# A nanobody against a Meiothermus YlxR domain-containing protein

The starting design is a nanobody modelled against a YlxR domain-containing protein from Meiothermus. Its CDR3 lies along a target strand and helix, while CDR1 and CDR2 mainly meet nearby loops. All structures and binding outcomes here are computed, and none comes from an assay.

Target sequence: MPGKHIPIRQCVACRTRRPKRELLRIVLGEAGPVIDPTGRRPGRGAYVCPDNPECWSEKKLRRFAGAKATELSQALRTLLEGLLPRPS

Starting design: DVQLVESGGGLVQAGGSLRLSCAASGFTIDNYNMYWGRQAPGKGREWVSGIISIRGLTAYASSVKGRFTISRDNAKNTLYLQMNNLKPEDTALYYCVKVDYYILRGGHPRPKYDYWGQGTQVTVSS

Here is the predicted structure of the unmutated complex.
């Protein structure tokens, strides 16, 4: 029986291990970070929680993105803040 | 063969409603980030609403939040945009997009996409 293998990855910001499909993939390309939601871009990838704004902070992204951490942090907030479930 | 076909546009009076459809073939829509964009005459393209493949999370531009609802029907492989309380400034060609990835430009995510639909015209009279 082909069981569903769910790959586990670690968020680069908070270090929480989660199913890969619950994480947003980031690839460092030649021109800077690329946000890769499908996971199909070539290259070494890293993963970040799309539902935890603390994981989008420049400080926590610096180890991964270095000088591009500010730009990546801003882009993640722009992309993801509207996608959070709203408390109501 | 990937194809996106929009429909459901038309002429509607201000305050009215329309539901746009984007029928997809060649891929399964719930595996991809998708969005609706629009282009008004003489203006650039504007992101309107998106649904991200991760857990089906949705987002809206501030100009449409509370009035528009994005959804999908996986059985029909179709993306929808329910547009309520339409205003003349919503007049535009509406199109759906399958997102491949995002590059960063000045801290803003810029989507790169393989496929666009041809679009469906929405015209809101005052």
């Amino acid at each position: 029986m082909p069981g569903k293998h769910i790959p586990i990855r670690q968020c680069v910001a908070c270090r929480t291990r989660r199913p890969k499909r619950e994480l947003l993939r980031i690839v460092l390309g030649e021109a800077g970070p690329v946000i890769d939601p499908t996971g199909r871009r070539p290259g070494r990838g890293a993963y970040v929680c799309p539902d935890n704004p603390e994981c989008w902070s420049e400080k926590k992204l610096r180890r991964f993105a270095g000088a591009k951490a500010t730009e990546l942090s801003q882009a993640l907030r722009t992309l993801l803040e509207g996608l959070l479930p709203r408390p109501s | 063969d990937v194809q996106l076909v929009e429909s459901g546009g038309g002429l509607v009076q201000a305050g009215g409603s329309l539901r746009l459809s984007c029928a997809a073939s060649g891929f399964t829509i719930d595996n991809y980030n998708m969005y609706w964009g629009r282009q008004a005459p003489g203006k650039g393209r504007e992101w309107v609403s998106g649904i991200i493949s991760i857990r089906g999370l949705t987002a809206y531009a501030s100009s449409v939040k509370g009035r528009f609802t994005i959804s999908r029907d996986n059985a029909k492989n179709t993306l929808y945009l329910q547009m309520n309380n339409l205003k003349p400034e919503d007049t535009a060609l509406y199109y759906c997009v399958k997102v491949d990835y995002y590059i960063l430009r000045g801290g803003h995510p810029r989507p790169k996409y393989d496929y666009w639909g041809q679009g469906t015209q929405v015209t809101v009279s005052s």

Numbering runs sequentially along each chain, without an antibody scheme. In CDR3, Tyr102 forms a backbone hydrogen bond with target Ile35, and Leu104 sits between the strand and helix. In CDR2, Ile52, Leu57 and Ala59 gather around Leu83 in the target's C-terminal tail. Each candidate makes its swaps in the current lead, the best nanobody so far, and is compared with it.

## Ile52Leu and Thr58Ser

Problem: In CDR2, Ile52 rests against target Leu83, and Thr58 grazes target Gly82 and Leu83. What do leucine and serine do here?

Solution: The candidate is predicted to bind far better and becomes the current lead. Leu52 meets target Leu79 and Leu84, while Ser58 has no lasting contact. Leucine's shape may suit this hydrophobic patch, although neither swap is tested alone.

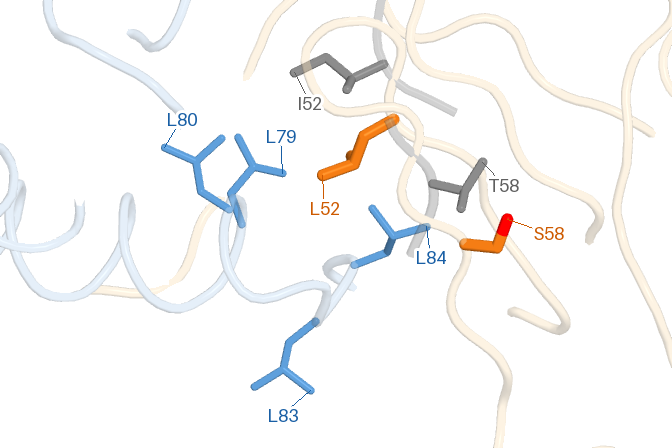
Ile52Leu and Thr58Ser, with old side chains gray, new ones orange, and target Leu79, Leu80, Leu83 and Leu84 blue. Only one of the repeated predictions is pictured each time, with dashes for its possible hydrogen bonds; some don't hold up in repeat predictions, and the text doesn't count them.

## Tyr102Phe and Gly107Gln

Problem: In CDR3, Tyr102 touches target Ile35, Pro37, Leu79 and Pro85, and the Gly107 backbone hydrogen-bonds to target Glu71 and Ala75. How do phenylalanine and glutamine compare?

Solution: This pair is predicted to bind far worse, with no reliable placement on the target. The missing hydroxyl or a new side chain beside the helix could be responsible.

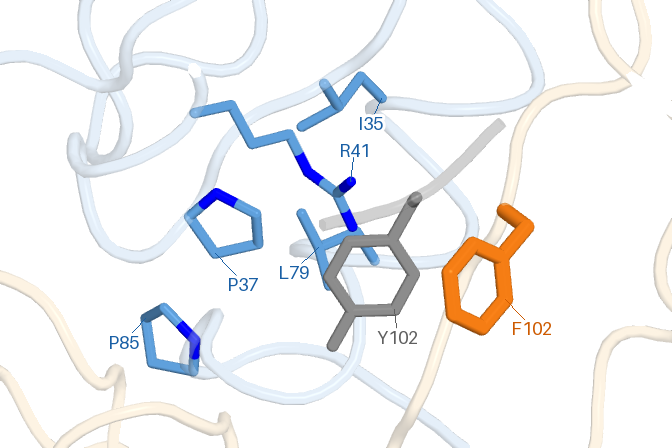
Tyr102Phe with target Ile35, Pro37, Arg41, Leu79 and Pro85.

## Tyr101Glu

Problem: Tyr101 in CDR3 lies against target Val34 and Arg41. What happens with glutamate?

Solution: Predicted binding is far worse, and the complex is uncertain. Glutamate could in principle pair with arginine, but the broad tyrosine ring probably covers these side chains better.

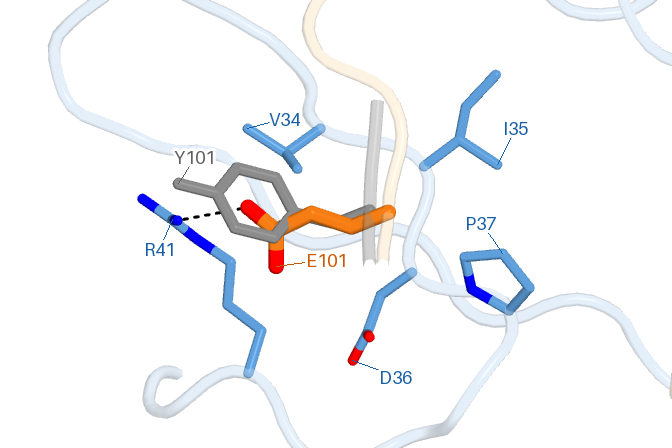
Tyr101Glu with target Val34, Asp36 and Arg41.

## Leu104Ser and Arg110Pro

Problem: In CDR3, Leu104 nestles among target Pro33, Ile35, Glu71, Leu72 and Ala75, while Arg110 brushes target Pro85 and Ser88. What follows from serine and proline?

Solution: The candidate is expected to bind far worse and finds no clear position. Serine may leave a largely hydrophobic pocket unfilled, or proline may distort the loop.

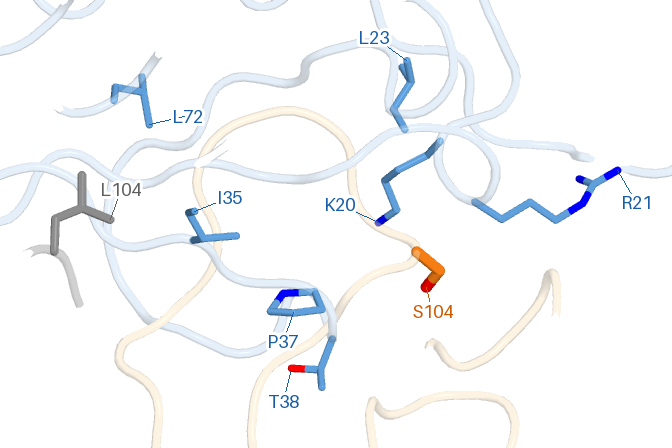
Leu104Ser laid onto the lead's pose, with target Ile35, Pro37 and Leu72 among the residues drawn.

## Asp100Glu and Tyr101Thr

Problem: In CDR3, Asp100 skims target Pro37 and Thr38, and Tyr101 covers target Val34 and Arg41. How does the design fare with glutamate and threonine?

Solution: It is predicted to bind far worse, without a trustworthy pose. Loss of the ring is again a plausible cause, though the longer acid may contribute.

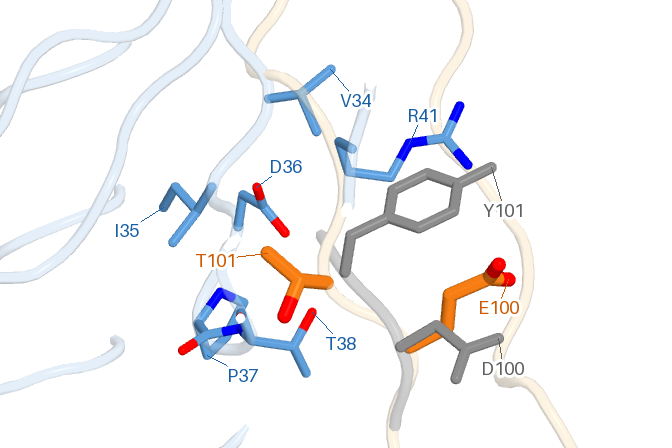
Asp100Glu and Tyr101Thr laid onto the lead's pose, with target Val34, Pro37, Thr38 and Arg41.

## Ile103Tyr and Tyr113Arg

Problem: In CDR3, Ile103 makes only light contact with target Pro33 and Val34, and Tyr113 has no regular partner on the target. What do tyrosine and arginine bring?

Solution: Computed binding is far worse, and no dependable complex emerges. The sparse original contacts do not explain this result.

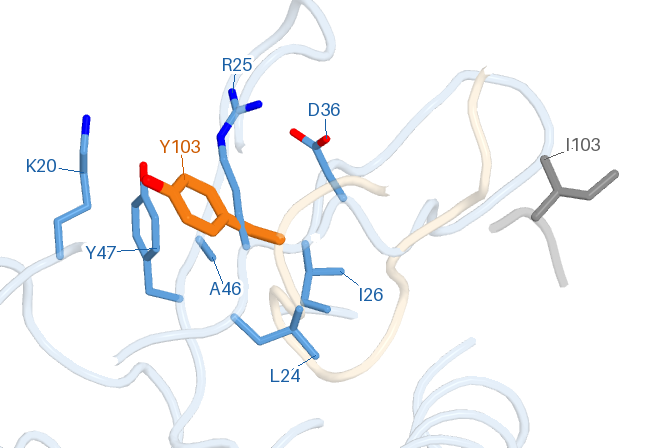
Ile103Tyr laid onto the lead's pose, with target Leu24, Arg25, Ile26 and Tyr47.

## Lys112Ile

Problem: Lys112 in CDR3 makes no sustained contact with the target. What is the effect of isoleucine?

Solution: This candidate is predicted to bind better and takes over as the current lead. Ile112 has no consistent target partner either, so contacts do not account for the gain. An effect on loop shape is one possibility.

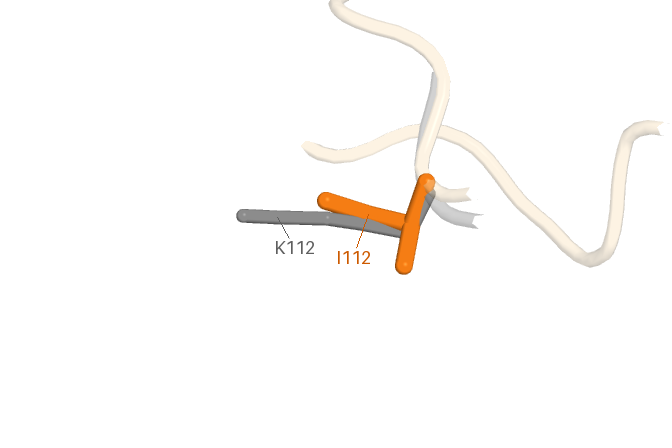
Lys112Ile, with no target residue near enough to draw.

## Gly107Trp and Pro111Leu

Problem: In CDR3, Gly107 shares a backbone hydrogen bond with target Ala75, and Pro111 leans on target Pro85. What comes of the larger tryptophan and leucine?

Solution: The pair is predicted to bind far worse, leaving the pose unresolved. Glycine and proline both have unusual backbone preferences, so either swap could reshape the loop.

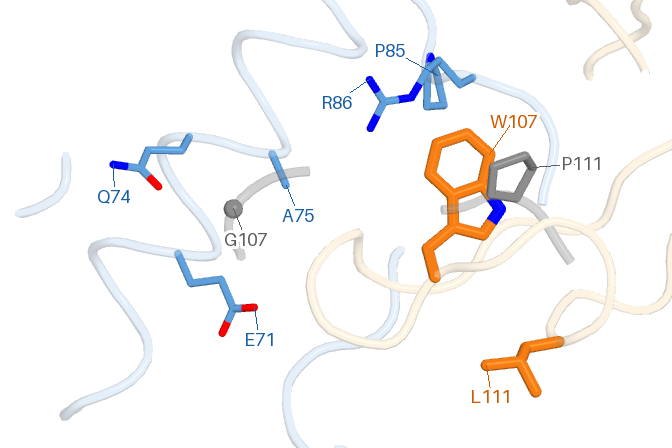
Gly107Trp and Pro111Leu laid onto the lead's pose, with target Glu71, Gln74, Ala75, Pro85 and Arg86.

## Arg55Gly

Problem: Arg55 in CDR2 lies along target Pro50 and Asp51 and hydrogen-bonds to that proline's backbone. What if it becomes glycine?

Solution: The design is modelled to bind far worse and cannot be placed reliably. Glycine removes the side chain and adds flexibility, and either effect might unsettle CDR2.

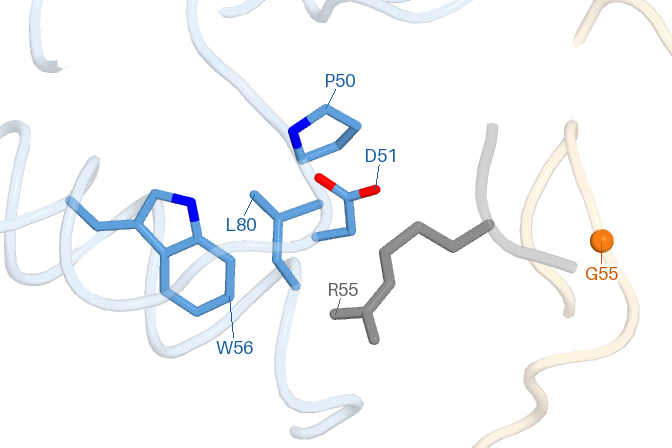
Arg55Gly laid onto the lead's pose, with target Pro50, Asp51, Trp56 and Leu80.

## Arg55His

Problem: How does histidine serve in place of the same Arg55, beside target Pro50 and Asp51?

Solution: It too is predicted to bind far worse, with an uncertain pose. Its short, mostly neutral ring may fit poorly where the flexible arginine lies.

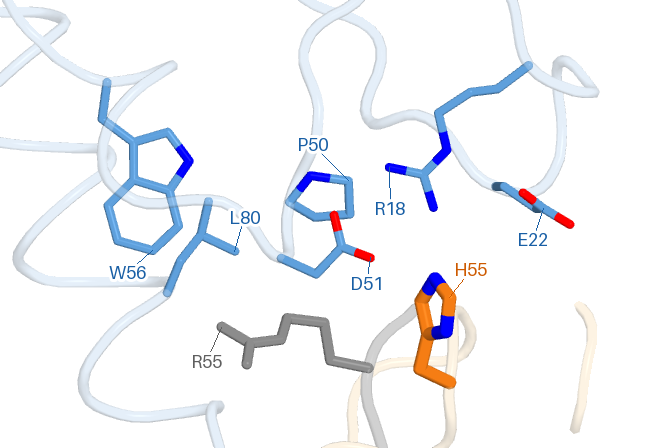
Arg55His with target Pro50, Asp51, Trp56 and Leu80.

## Ile54Pro and Pro109Leu

Problem: Ile54 in CDR2 contacts target Leu23, Leu24 and Pro50, and Pro109 in CDR3 contacts target Ala75, Thr78 and Pro85. What happens when they become proline and leucine?

Solution: Far worse binding is predicted, and no convincing pose appears. Adding a proline to one loop and removing one from another could disturb both patches.

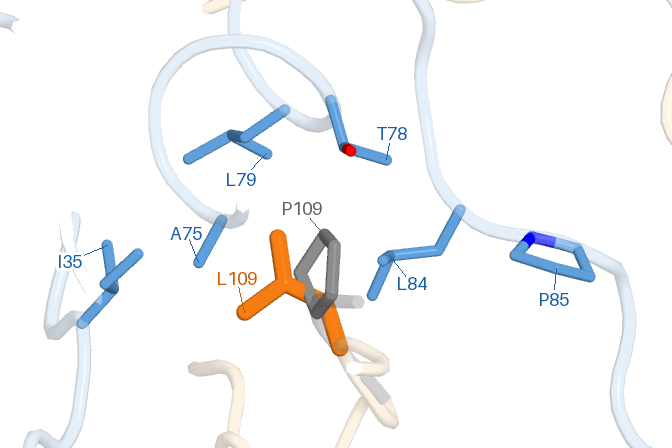
Pro109Leu with target Ala75, Thr78, Leu79 and Pro85.

## Tyr35Leu and Arg110Tyr

Problem: Tyr35 in CDR1 just reaches target Pro87, and Arg110 in CDR3 now has no stable contact. What do leucine and tyrosine change?

Solution: The candidate is predicted to bind far better and becomes the current lead. Leu35 meets target Pro85, and Tyr110 lies against target Arg86 and Pro87. Framework Trp47 gains contact with target Pro85 and a hydrogen bond to the target Arg86 backbone. Binder Leu57 picks up target Gly82, while binder Leu52 loses target Leu79 and Leu84. The tail seems to settle more closely against the nanobody, its prolines suiting nonpolar and aromatic partners, but the swaps' contributions cannot be separated.

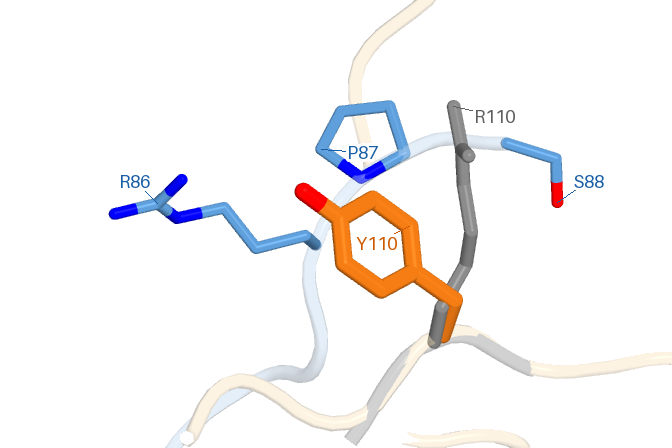
Arg110Tyr with target Arg86, Pro87 and Ser88.

## Leu57Val and Tyr101Gln

Problem: Leu57 in CDR2 touches target Gly82, and Tyr101 in CDR3 still covers target Val34 and Arg41. How do valine and glutamine fare?

Solution: Together they are predicted to bind far worse, with no settled placement. This fits a preference for the ring at position 101, though the shorter valine may also matter.

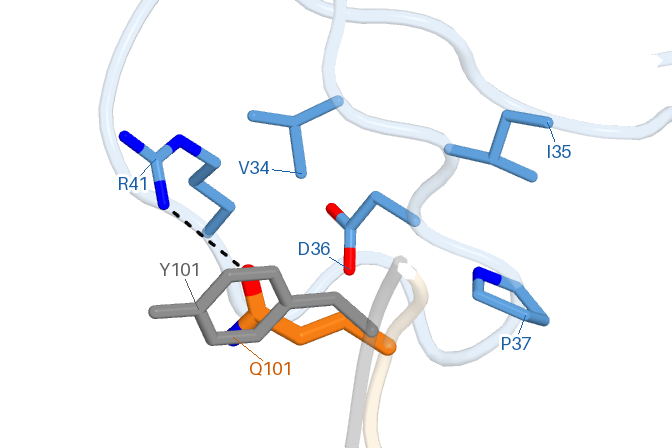
Tyr101Gln with target Val34, Asp36 and Arg41.

## Arg55Asn and Ser58His

Problem: In CDR2, Arg55 now hydrogen-bonds to the backbones of target Pro50 and Leu80 and touches target Asp51, while Ser58 grazes target Gly82. What results from asparagine and histidine?

Solution: Predicted binding is about the same, and the current lead stays. Asn55 only brushes target Pro50, His58 skims target Gly82, and binder Ile54 trades target Leu24 for Glu22. Arginine's hydrogen bonds therefore appear dispensable here. The contacts do not explain why asparagine is tolerated when glycine and histidine at 55 are not; the second swap and the changed lead may both matter.

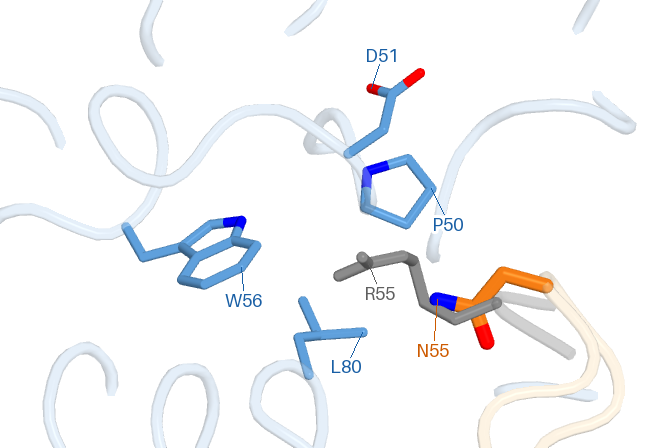
Arg55Asn with target Pro50, Asp51, Trp56 and Leu80.

## Leu57Phe and Gly107Ala

Problem: Leu57 in CDR2 rests on target Gly82, and Gly107 in CDR3 bonds to the backbone of target Ala75. What do phenylalanine and alanine do?

Solution: The candidate is predicted to bind worse. Phe57 reaches target Leu80 and Glu81, and Ala107 keeps the backbone bond while touching target Gln74. However, binder Leu104 loses target Ile35 and Ala75, and binder Arg105 loses its backbone hydrogen bond to target Glu71. The added methyl may nudge CDR3 away from the helix, although Phe57 could share responsibility.

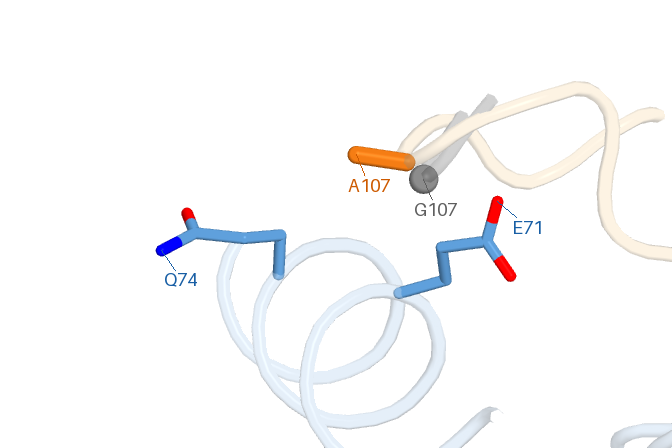
Gly107Ala with target Glu71 and Gln74.

## Pro111Leu

Problem: Pro111 in CDR3 sits against target Pro85, and its backbone now hydrogen-bonds to target Ser88. What does leucine do on its own?

Solution: The design is expected to bind far worse, and its pose is unreliable. This swap alone is enough to harm the current lead, perhaps because proline's ring holds CDR3 in shape against the tail.

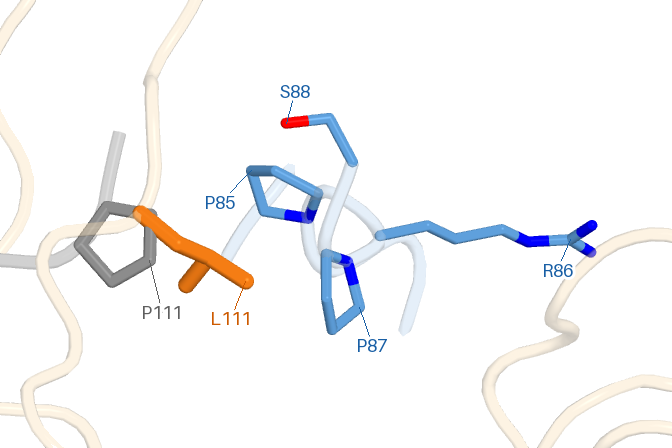
Pro111Leu with target Pro85, Arg86, Pro87 and Ser88.

## Tyr102His and Arg105Trp

Problem: In CDR3, Tyr102 spans target Ile35, Pro37, Leu79 and Pro85, and the Arg105 backbone bonds to target Glu71. How do histidine and tryptophan compare?

Solution: Modelled binding is far worse, with no clear arrangement of the complex. The smaller, more polar histidine may suit this nonpolar patch poorly, or tryptophan may crowd the loop.

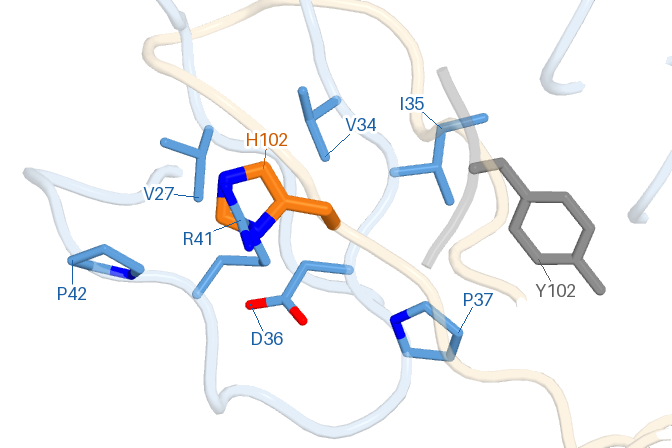
Tyr102His laid onto the lead's pose, with target Val34, Ile35, Pro37 and Arg41.

## Tyr102Leu and Pro111Ser

Problem: In CDR3, Tyr102 and Pro111 both touch target Pro85, and their backbones bond to target Ile35 and Ser88, respectively. What happens with leucine and serine?

Solution: This candidate is predicted to bind far worse and lacks a credible pose. Losing Pro111 might suffice, so the effect of Leu102 remains unknown.

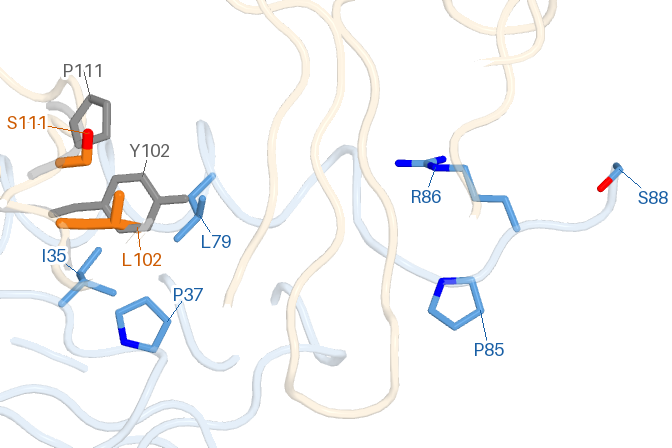
Tyr102Leu and Pro111Ser with target Ile35, Pro37, Leu79, Pro85 and Ser88.

## Ile52Leu, Thr58Ser, Lys112Ile, Tyr35Leu and Arg110Tyr together

The best design overall carries these five swaps. It is predicted to bind far better than the start, and its interface is modelled with confidence.

Final design: DVQLVESGGGLVQAGGSLRLSCAASGFTIDNYNMLWGRQAPGKGREWVSGILSIRGLSAYASSVKGRFTISRDNAKNTLYLQMNNLKPEDTALYYCVKVDYYILRGGHPYPIYDYWGQGTQVTVSS

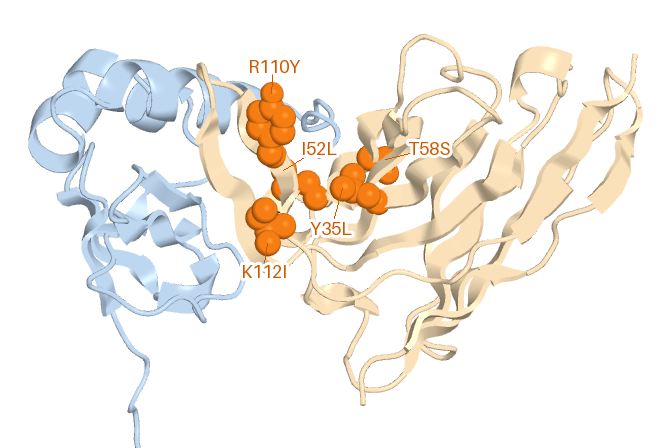
The whole final complex, with the target pale blue, the binder pale orange, and side chains that differ from the start as orange spheres.

## What this target wants from a binder

Along the target's strand and helix, the predictions favor keeping the CDR3 core: an aromatic Tyr101 over target Val34 and Arg41, Tyr102 paired with target Ile35, and a hydrophobic Leu104 between strand and helix. They also favor a tiny Gly107 and rigid Pro109 and Pro111, which probably shape the loop. Of these positions, only 101 and 111 are tested singly.

Around the target's leucine- and proline-rich tail, the predictions favor nonpolar and aromatic partners: Leu35, Trp47, Leu52 and Tyr110. Both large gains arise here, each from paired swaps. Near target Pro50, they support a hydrophobic Ile54 and Arg55, with asparagine at 55 tolerated in one pairing. Ile112 is favored without direct contact.

The predictions argue against smaller polar residues at binder positions 101 and 104, added bulk at 107, replacing the CDR3 prolines, and glycine or histidine at 55. They also suggest caution at positions with few contacts, such as 103 and 113, which can still matter greatly.